The target is a NIPSNAP domain-containing protein from Hyphomicrobiales, possibly just one domain of it. The site is a surface of helices, strands and loops, met by an antibody Fv.

Target sequence: MAIFEMRTYTIRVGLLQDYLNLYHAEGHAIHCRFLGPSVAWFCSEVGELNQVIMIWRYDSHQDREERRERLYADPGWLAFIPKTRAFIERMENRIVKPAFFSPLQ

Starting Fv: VH: EVQLVESGPSLVKPSQTLSLTCSVTGDSITSDDSNWIRKFPGNKLEFMGYIDSSGRTYYKPSLKSRISITRDTSKNQYFLQLNSVTAEDTATYYCARPYVDEKPKGDYLGYWGQGTSVTVSS VL: DIQMTQTTSSLSASLGDGITISCRASQDIEGQLNWYQQKPDGTVKLLIYYSKFLASGVPSRFSGSGSGTDYSLTISNLEQEDIATYFCQQWVLLPMTFGGGTKLEIK

Predicted starting complex, target first:
């Protein structure tokens, strides 16, 4: 049964674009190499500001654990992660299953 | 071999400024983050802040109004200043830095000083 | 701030035994957890990084496990040199935070 992980990062005021530029330049390719293509990336427009929302799809909880374990063993990823610490104020994570009528399965 | 040595006074009076030095040998302080951590009586560890390779600082929010971390790259030293101390600042103070080149880069403190005990009392 | 909890503050065990030290985070830290050993003389040494990987020079009788909010350090075949206080630490978000420590005594 496929699962989706919605990750919401609240970025410190004034740093959203700098975070996106850093991630795109240095992290995105590595991230996708291990997790596959992301389902979506959004930035908040109305409501709680300075948020980035990303969605990843996995074949199972075990698949998620295995892909993430390989990601966090990669030297390039480990070199990238520390650069993000000053940007991120809060991280939230939600793992969901698609409803039977969802267009995403 | 990388070594970190803390130095400074062991006794400071309330309302004064605590000033500590971390002397680093075997690694350049501009190669990575330089951290200050303290251990309170009762074994609680607290990260205080760091100065990064470019000289930018991060301070724990609860300390931000009282803390300053600086460095002298020519002496390969970095410093902690903590203003307006009280008895609650009594602790053992450690400097700590990531490993050099022998390990995957990451968020871990491979090198620690021996610690210096600071008591704040009148 | 992310609170790190080590509910066991002190453990007593015999040479040759195995023990497990637990650490719980107040939110998902995604495996970004380190374990440190502080010897009685005050020296601190990194044991485990990213919840599972041994630091260089650390004996294989140390191991780490866990995910999400729940993590463990396991020490097998305890030796006298393992007398120390063990701390977990997260660095998924600033400020980094530490558990309260678990003191290991050998009887």
């Amino acid at each position: 049964m496929a699962i989706f992980e919605m990750r919401t990062y609240t970025i410190r005021v004034g740093l959203l674009q700098d975070y996106l530029n850093l991630y795109h330049a240095e992290g995105h390719a590595i991230h996708c190499r291990f997790l596959g293509p992301s389902v979506a990336w959004f930035c908040s427009e109305v409501g709680e500001l300075n948020q980035v929302i990303m969605i990843w799809r996995y074949d199972s909880h075990q698949d998620r654990e295995e892909r993430r374990e390989r990601l966090y063993a990669d030297p390039g990823w480990l070199a990238f992660i520390p650069k993000t610490r000053a940007f991120i104020e809060r991280m939230e994570n939600r793992i969901v299953k698609p409803a039977f009528f969802s267009p995403l399965q | 071999e990388v070594q970190l040595v803390e130095s400074g006074p062991s006794l400071v009076k309330p309302s004064q400024t605590l000033s500590l030095t971390c002397s680093v040998t075997g690694d350049s302080i501009t190669s990575d983050d330089s951290n200050w951590i303290r251990k309170f009586p009762g074994n609680k560890l607290e990260f205080m802040g760091y100065i990064d390779s470019s000289g930018r600082t991060y301070y724990k929010p609860s300390l931000k109004s009282r803390i300053s971390i600086t460095r002298d790259t020519s002496k390969n030293q970095y410093f902690l200043q903590l203003n307006s101390v009280t008895a609650e600042d009594t602790a053992t103070y450690y400097c700590a830095r990531p490993y050099v080149d022998e390990k995957p880069k990451g968020d871990y403190l491979g090198y620690w000083g021996q610690g210096t005990s600071v008591t704040v009392s009148s | 701030d992310i609170q790190m909890t080590q509910t066991t503050s002190s453990l007593s065990a015999s040479l040759g035994d195995g023990i497990t030290i637990s650490c719980r985070a107040s939110q998902d830290i995604e495996g970004q957890l380190n374990w440190y050993q502080q010897k009685p003389d005050g020296t601190v040494k990194l044991l485990i990084y990213y919840s599972k990987f041994l630091a260089s020079g650390v004996p294989s009788r140390f191991s780490g496990s866990g995910s999400g909010t729940d993590y463990s350090l396991t020490i097998s075949n305890l030796e006298q040199e393992d007398i120390a206080t063990y701390f977990c630490q997260q660095w998924v978000l600033l400020p980094m935070t530490f558990g309260g420590g678990t003191k290991l005594e050998i009887k």

H: and L: mark the binder's heavy and light chains, and residues without a prefix belong to the target. Numbering is sequential along each chain. All structures and binding effects here come from computer prediction, with none measured in a laboratory. The starting Fv is the first running best.

In CDR-L2, L:Phe53 rests against Ala73. If the L:phenylalanine 53 to methionine mutant were built, would it be expected to outbind the running best?

Result: Probably not; they are predicted to be about even, and phenylalanine stays. Methionine finds no lasting contact, which suggests that the touch on Ala73 contributes little.

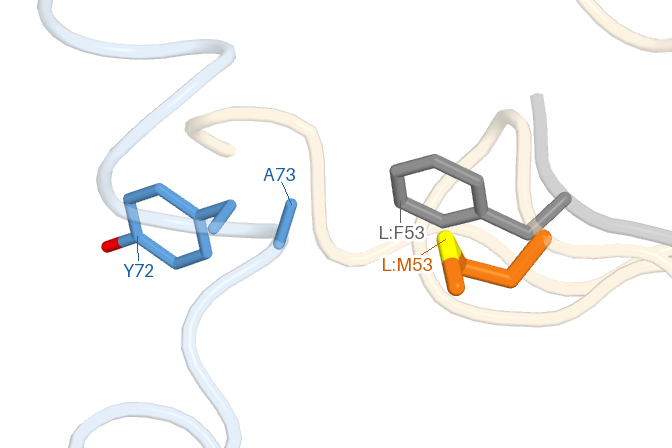
L:phenylalanine 53 to methionine near Tyr72 and Ala73, with the old side chain gray, the new one orange and target residues blue. Each close-up shows one of several predicted models, with close polar atoms joined by dashes; the description keeps to bonds found in a majority of the models.

L:Leu94, in CDR-L3, lies against Arg85. What would you expect L:leucine 94 to tryptophan to do to binding?

Result: Probably weaken it greatly, so leucine is kept. The mutant cannot be placed reliably on the target, leaving no contacts to interpret. The bulky indole may simply not fit beside Arg85.

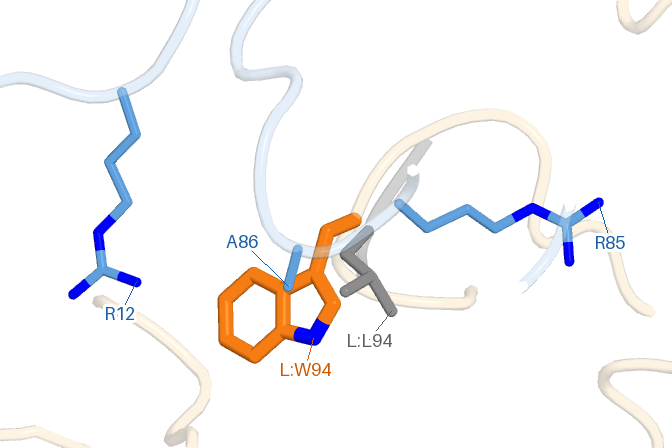
L:leucine 94 to tryptophan, with Arg12, Arg85 and Ala86.

L:Val92, in the same loop, contacts Met91. Is the L:valine 92 to tryptophan mutant predicted to be a better binder than the running best?

Result: No, it is predicted to be far poorer and is dropped. No trustworthy binding arrangement emerges. Valine makes a compact hydrophobic contact, and a double ring probably needs more room than this spot offers.

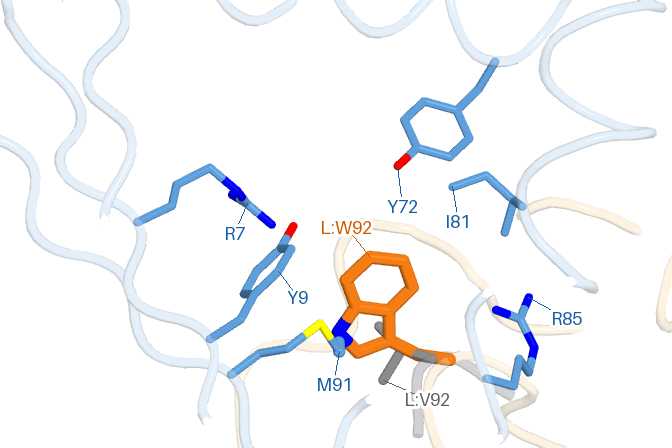
L:valine 92 to tryptophan, with Tyr9, Ile81, Arg85 and Met91.

L:Glu30, in CDR-L1, forms salt bridges with Arg7 and Arg68. How does L:glutamate 30 to aspartate compare with the running best?

Result: It probably underperforms by a wide margin, and glutamate remains. The modelled position of the Fv becomes uncertain. Aspartate keeps the charge but is one methylene shorter, so it may fail to reach the arginines.

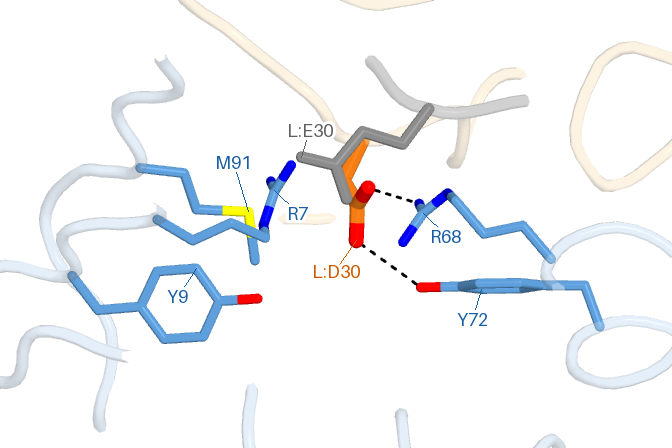
L:glutamate 30 to aspartate, with Arg7, Arg68 and Tyr72.

Return to L:Leu94 and its contact with Arg85. Would L:leucine 94 to arginine be expected to beat the running best?

Result: Probably not; it is predicted to fall short and is set aside. The new positive charge sits close to Arg12. L:Trp91 gains contact with Ile81 and Pro82, and L:Tyr50 bonds to the Leu78 backbone. However, L:Gln32 and the L:Trp91 backbone lose their hydrogen bonds to Arg85, and H:Asp107 leaves Pro82. Repulsion may add to the cost of a longer side chain.

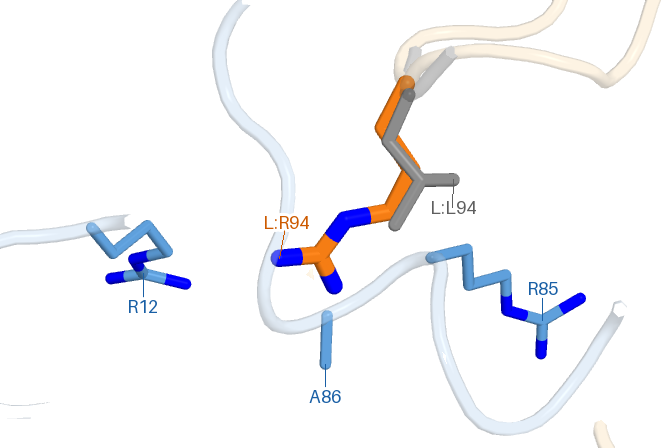
L:leucine 94 to arginine, with Arg12, Arg85 and Ala86.

Consider again L:Glu30, paired with Arg7 and Arg68. What effect on binding would you predict for L:glutamate 30 to glutamine?

Result: Probably a weakening, so glutamate is retained. Glutamine hydrogen-bonds to both arginines and lies against Arg7, but a neutral amide cannot form salt bridges. L:Gln32 also loses its bond to Arg85. Taken with aspartate, this suggests that the position needs both length and negative charge.

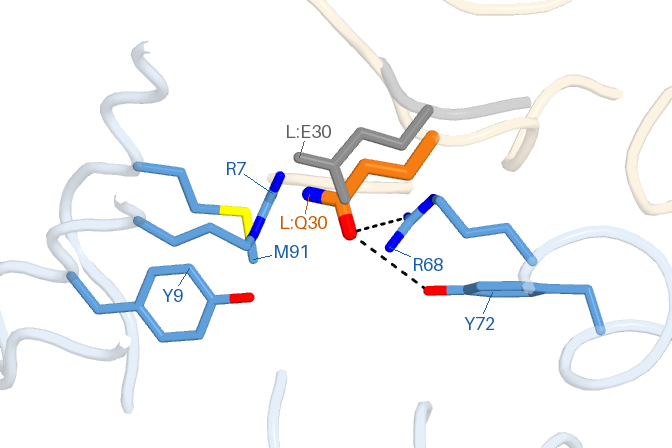
L:glutamate 30 to glutamine, with Arg7, Arg68 and Tyr72.

L:Tyr50, in CDR-L2, nestles against Tyr72 and Leu78. Does L:tyrosine 50 to phenylalanine make a better binder in the prediction?

Result: No, the two are predicted to be on par, and tyrosine stays. Phenylalanine keeps the same contacts, so the ring appears to matter more than the hydroxyl in this design.

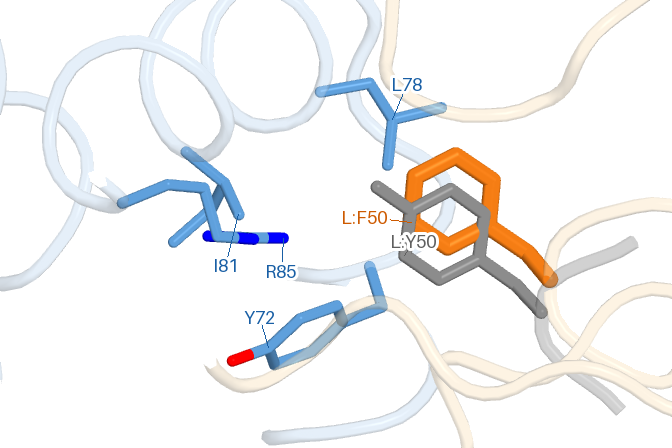
L:tyrosine 50 to phenylalanine, with Tyr72 and Leu78.

H:Tyr58, in CDR-H2, only grazes Arg12. How does H:tyrosine 58 to histidine fare against the running best?

Result: It probably matches it and is not adopted. Histidine brushes Ala86 instead. Neither ring engages the target much, as might be expected at the rim of an interface.

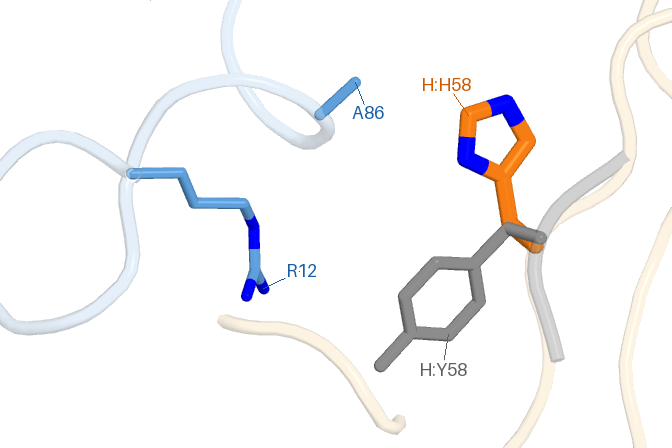
H:tyrosine 58 to histidine, with Arg12 and Ala86.

H:Lys105, in CDR-H3, leans on Ala79. If H:lysine 105 to asparagine were made, would you expect it to outbind the running best?

Result: Probably not; they come out about level, so lysine remains. Asparagine gives up Ala79 and just skims Pro82. Neither the lysine's charge nor its contact seems important.

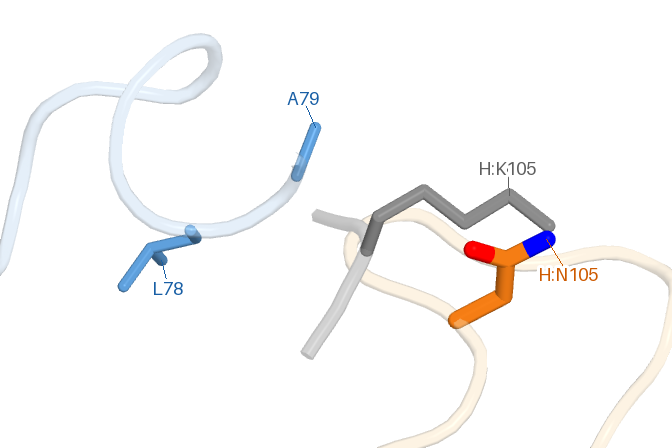
H:lysine 105 to asparagine, with Leu78 and Ala79.

L:Leu94 still sits against Arg85. What is L:leucine 94 to tyrosine likely to do to binding?

Result: Probably weaken it, and leucine again stays. Tyrosine keeps the Arg85 contact, but its surroundings shift. L:Phe53 moves from Ala73 to Leu78, L:Trp91 meets Pro82 and L:Leu93 meets Arg90, while H:Asp107 leaves Pro82 and L:Gln32 loses its bond to Arg85. Tryptophan, arginine and tyrosine are all larger than leucine, so limited space is a plausible shared explanation.

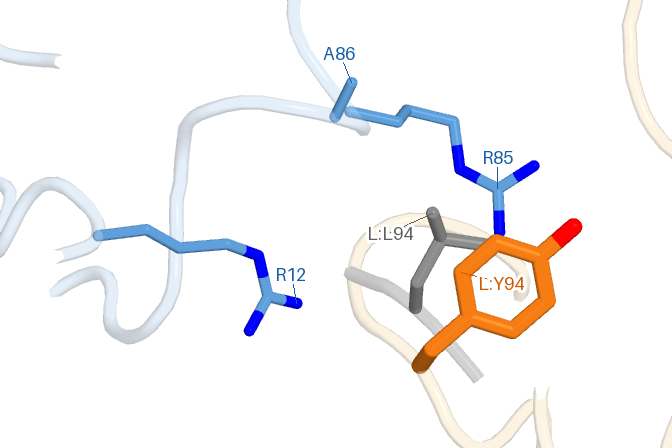
L:leucine 94 to tyrosine, with Arg12, Arg85 and Ala86.

L:Leu93, in CDR-L3, fits against Ile88 and Met91. Is the L:leucine 93 to methionine mutant expected to bind better than the running best?

Result: No, it is predicted to bind far more poorly and is discarded. The model offers no dependable placement. Both side chains are hydrophobic, so leucine's branched shape may suit this patch better than a flexible, unbranched chain.

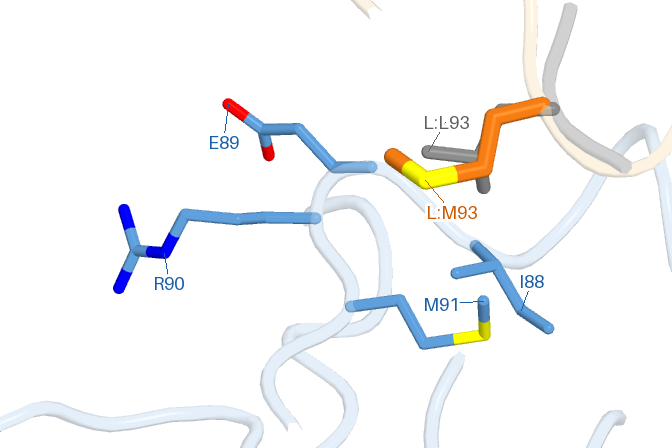
L:leucine 93 to methionine, with Ile88, Arg90 and Met91.

L:Lys52, in CDR-L2, makes only glancing contact with Glu69. How does L:lysine 52 to leucine measure up to the running best?

Result: It probably underperforms badly, so lysine is kept. The complex no longer settles into a credible arrangement. So faint a contact does not explain the size of the effect, though lost attraction to the acidic Glu69 could contribute.

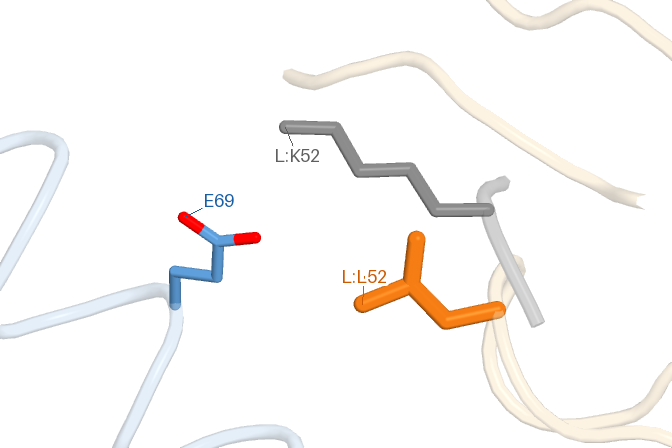
L:lysine 52 to leucine, with Glu69.

H:Asp107, in CDR-H3, touches Pro82 and forms a salt bridge with Arg85. Would H:aspartate 107 to proline be predicted to beat the running best?

Result: Most likely, yes, and it becomes the running best. Proline lies against Pro82 and Arg85, while H:Asp33 takes up a salt bridge with that arginine. H:Pro104 adds Ala79, and L:Gln32 trades its bond to Arg85 for contact with Ile81. L:Tyr50 loses Tyr72, and L:Phe53 loses Ala73. Proline may stiffen the loop and supply a nonpolar surface while another aspartate balances the charge.

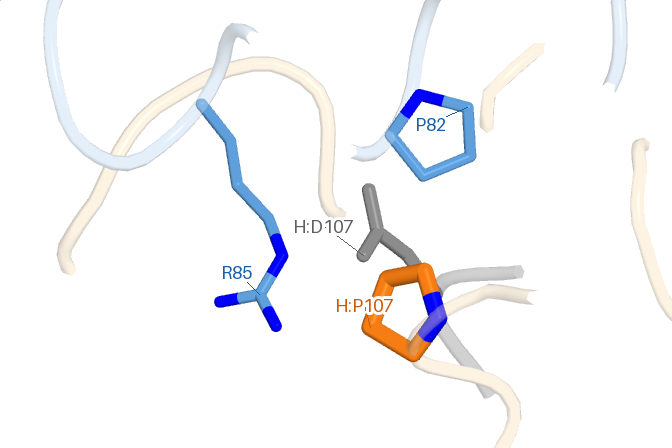
H:aspartate 107 to proline, with Pro82 and Arg85, and the old binder superimposed on the new pose.

L:Met96, in CDR-L3, has no consistent contact with the target. What would you expect from L:methionine 96 to tyrosine?

Result: Probably stronger binding, and it joins H:Pro107 in the running best. Tyrosine both hydrogen-bonds to Arg85 and rests against it, although L:Tyr50 loses a bond to the Leu78 backbone. A ring with a hydroxyl can meet arginine's flat face and its polar groups, which may explain the gain.

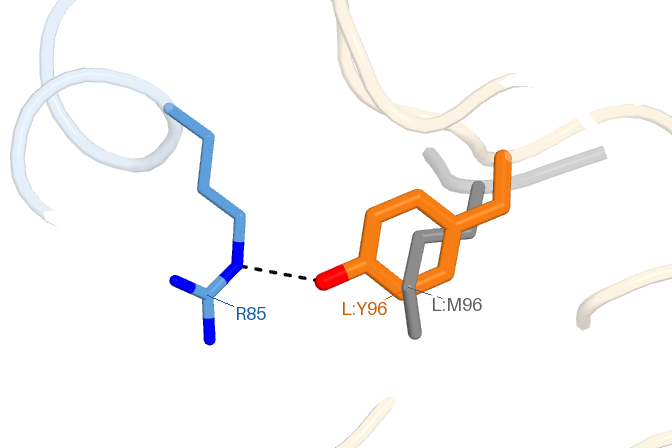
L:methionine 96 to tyrosine, with Arg85.

L:Gly31, in CDR-L1, has no side chain and no stable target contact. Is L:glycine 31 to phenylalanine predicted to improve on the running best?

Result: Yes, it is the better binder in the prediction and is carried forward. The ring settles against Glu69 and Tyr72, and L:Tyr50 regains its bond to the Leu78 backbone. Phenylalanine probably fills vacant space beside the helix, covering surface that glycine cannot reach.

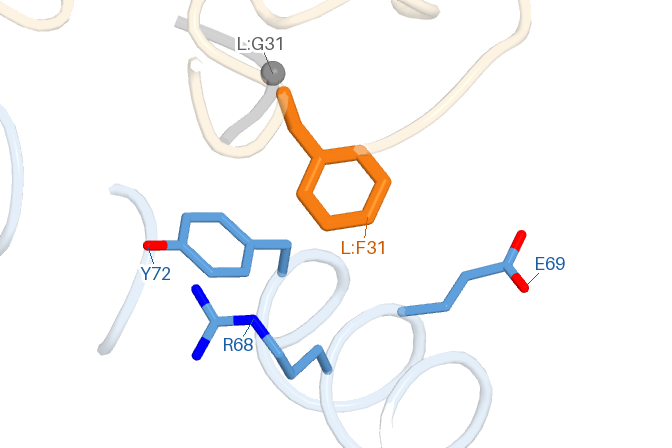
L:glycine 31 to phenylalanine, with Arg68, Glu69 and Tyr72.

L:Val92 remains in contact with Met91. How does L:valine 92 to isoleucine compare with the running best?

Result: It probably matches it, so valine stays. Isoleucine keeps Met91 and hydrogen-bonds to Arg85 through its backbone, and H:Pro107 gains contact with Pro82, all without a clear benefit. There seems to be room for one more carbon, though not for tryptophan.

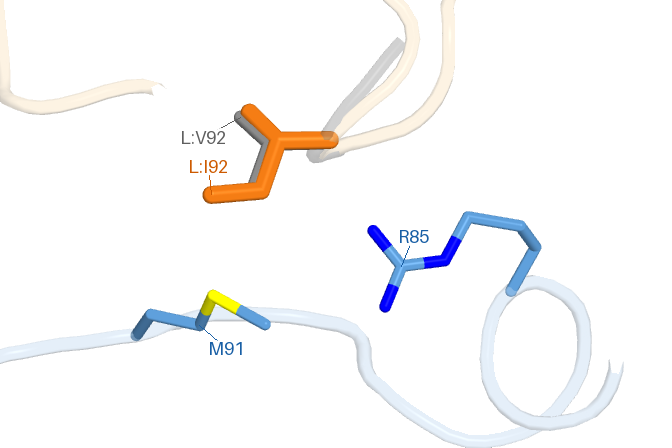
L:valine 92 to isoleucine, with Arg85 and Met91.

The best design overall carries three substitutions: H:aspartate 107 to proline, L:methionine 96 to tyrosine and L:glycine 31 to phenylalanine. It is predicted to bind far better than the starting Fv, with a confidently modelled interface.

Final Fv: VH: EVQLVESGPSLVKPSQTLSLTCSVTGDSITSDDSNWIRKFPGNKLEFMGYIDSSGRTYYKPSLKSRISITRDTSKNQYFLQLNSVTAEDTATYYCARPYVDEKPKGPYLGYWGQGTSVTVSS VL: DIQMTQTTSSLSASLGDGITISCRASQDIEFQLNWYQQKPDGTVKLLIYYSKFLASGVPSRFSGSGSGTDYSLTISNLEQEDIATYFCQQWVLLPYTFGGGTKLEIK

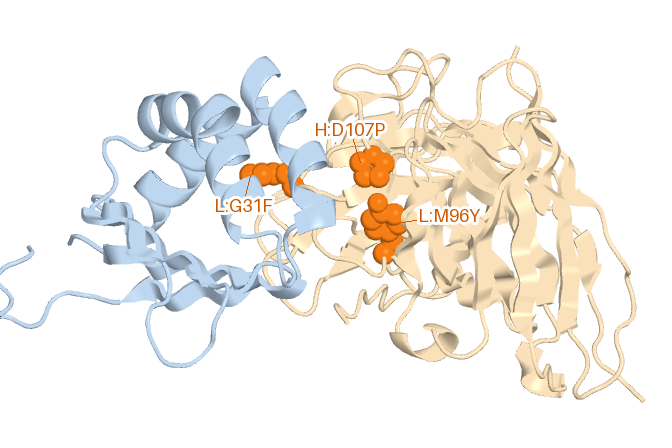
The whole final complex, with the target pale blue, the binder pale orange and the side chains that differ from the start as orange spheres.

What, then, does this target want from a binder? The predictions favor an interface carried mainly by the light chain. Arg7 and Arg68 call for the reach and negative charge of L:Glu30, which also hydrogen-bonds to Tyr72 in the final model. The helical surface suits rings: L:Phe31 at Glu69 and Tyr72, L:Tyr50 or phenylalanine at Tyr72 and Leu78, L:Trp91 at Ile81 and Pro82, and H:Pro104 at Leu78 and Ala79. Around Ile88 and Met91, they favor branched hydrophobic side chains, with valine or isoleucine at L:92 and leucine at L:93.

Near Arg85, the predictions favor H:Pro107 and L:Tyr96. Their contacts with it are not among the steady ones in the final model, so the reasons for those gains remain tentative. The changes tried at L:53, H:58 and H:105 make little predicted difference.

The predictions argue against shortening or neutralizing L:Glu30, putting tryptophan at L:92 or methionine at L:93, and replacing L:Lys52 with leucine. They also disfavor enlarging L:Leu94, whether with a ring or with a positive charge beside Arg12.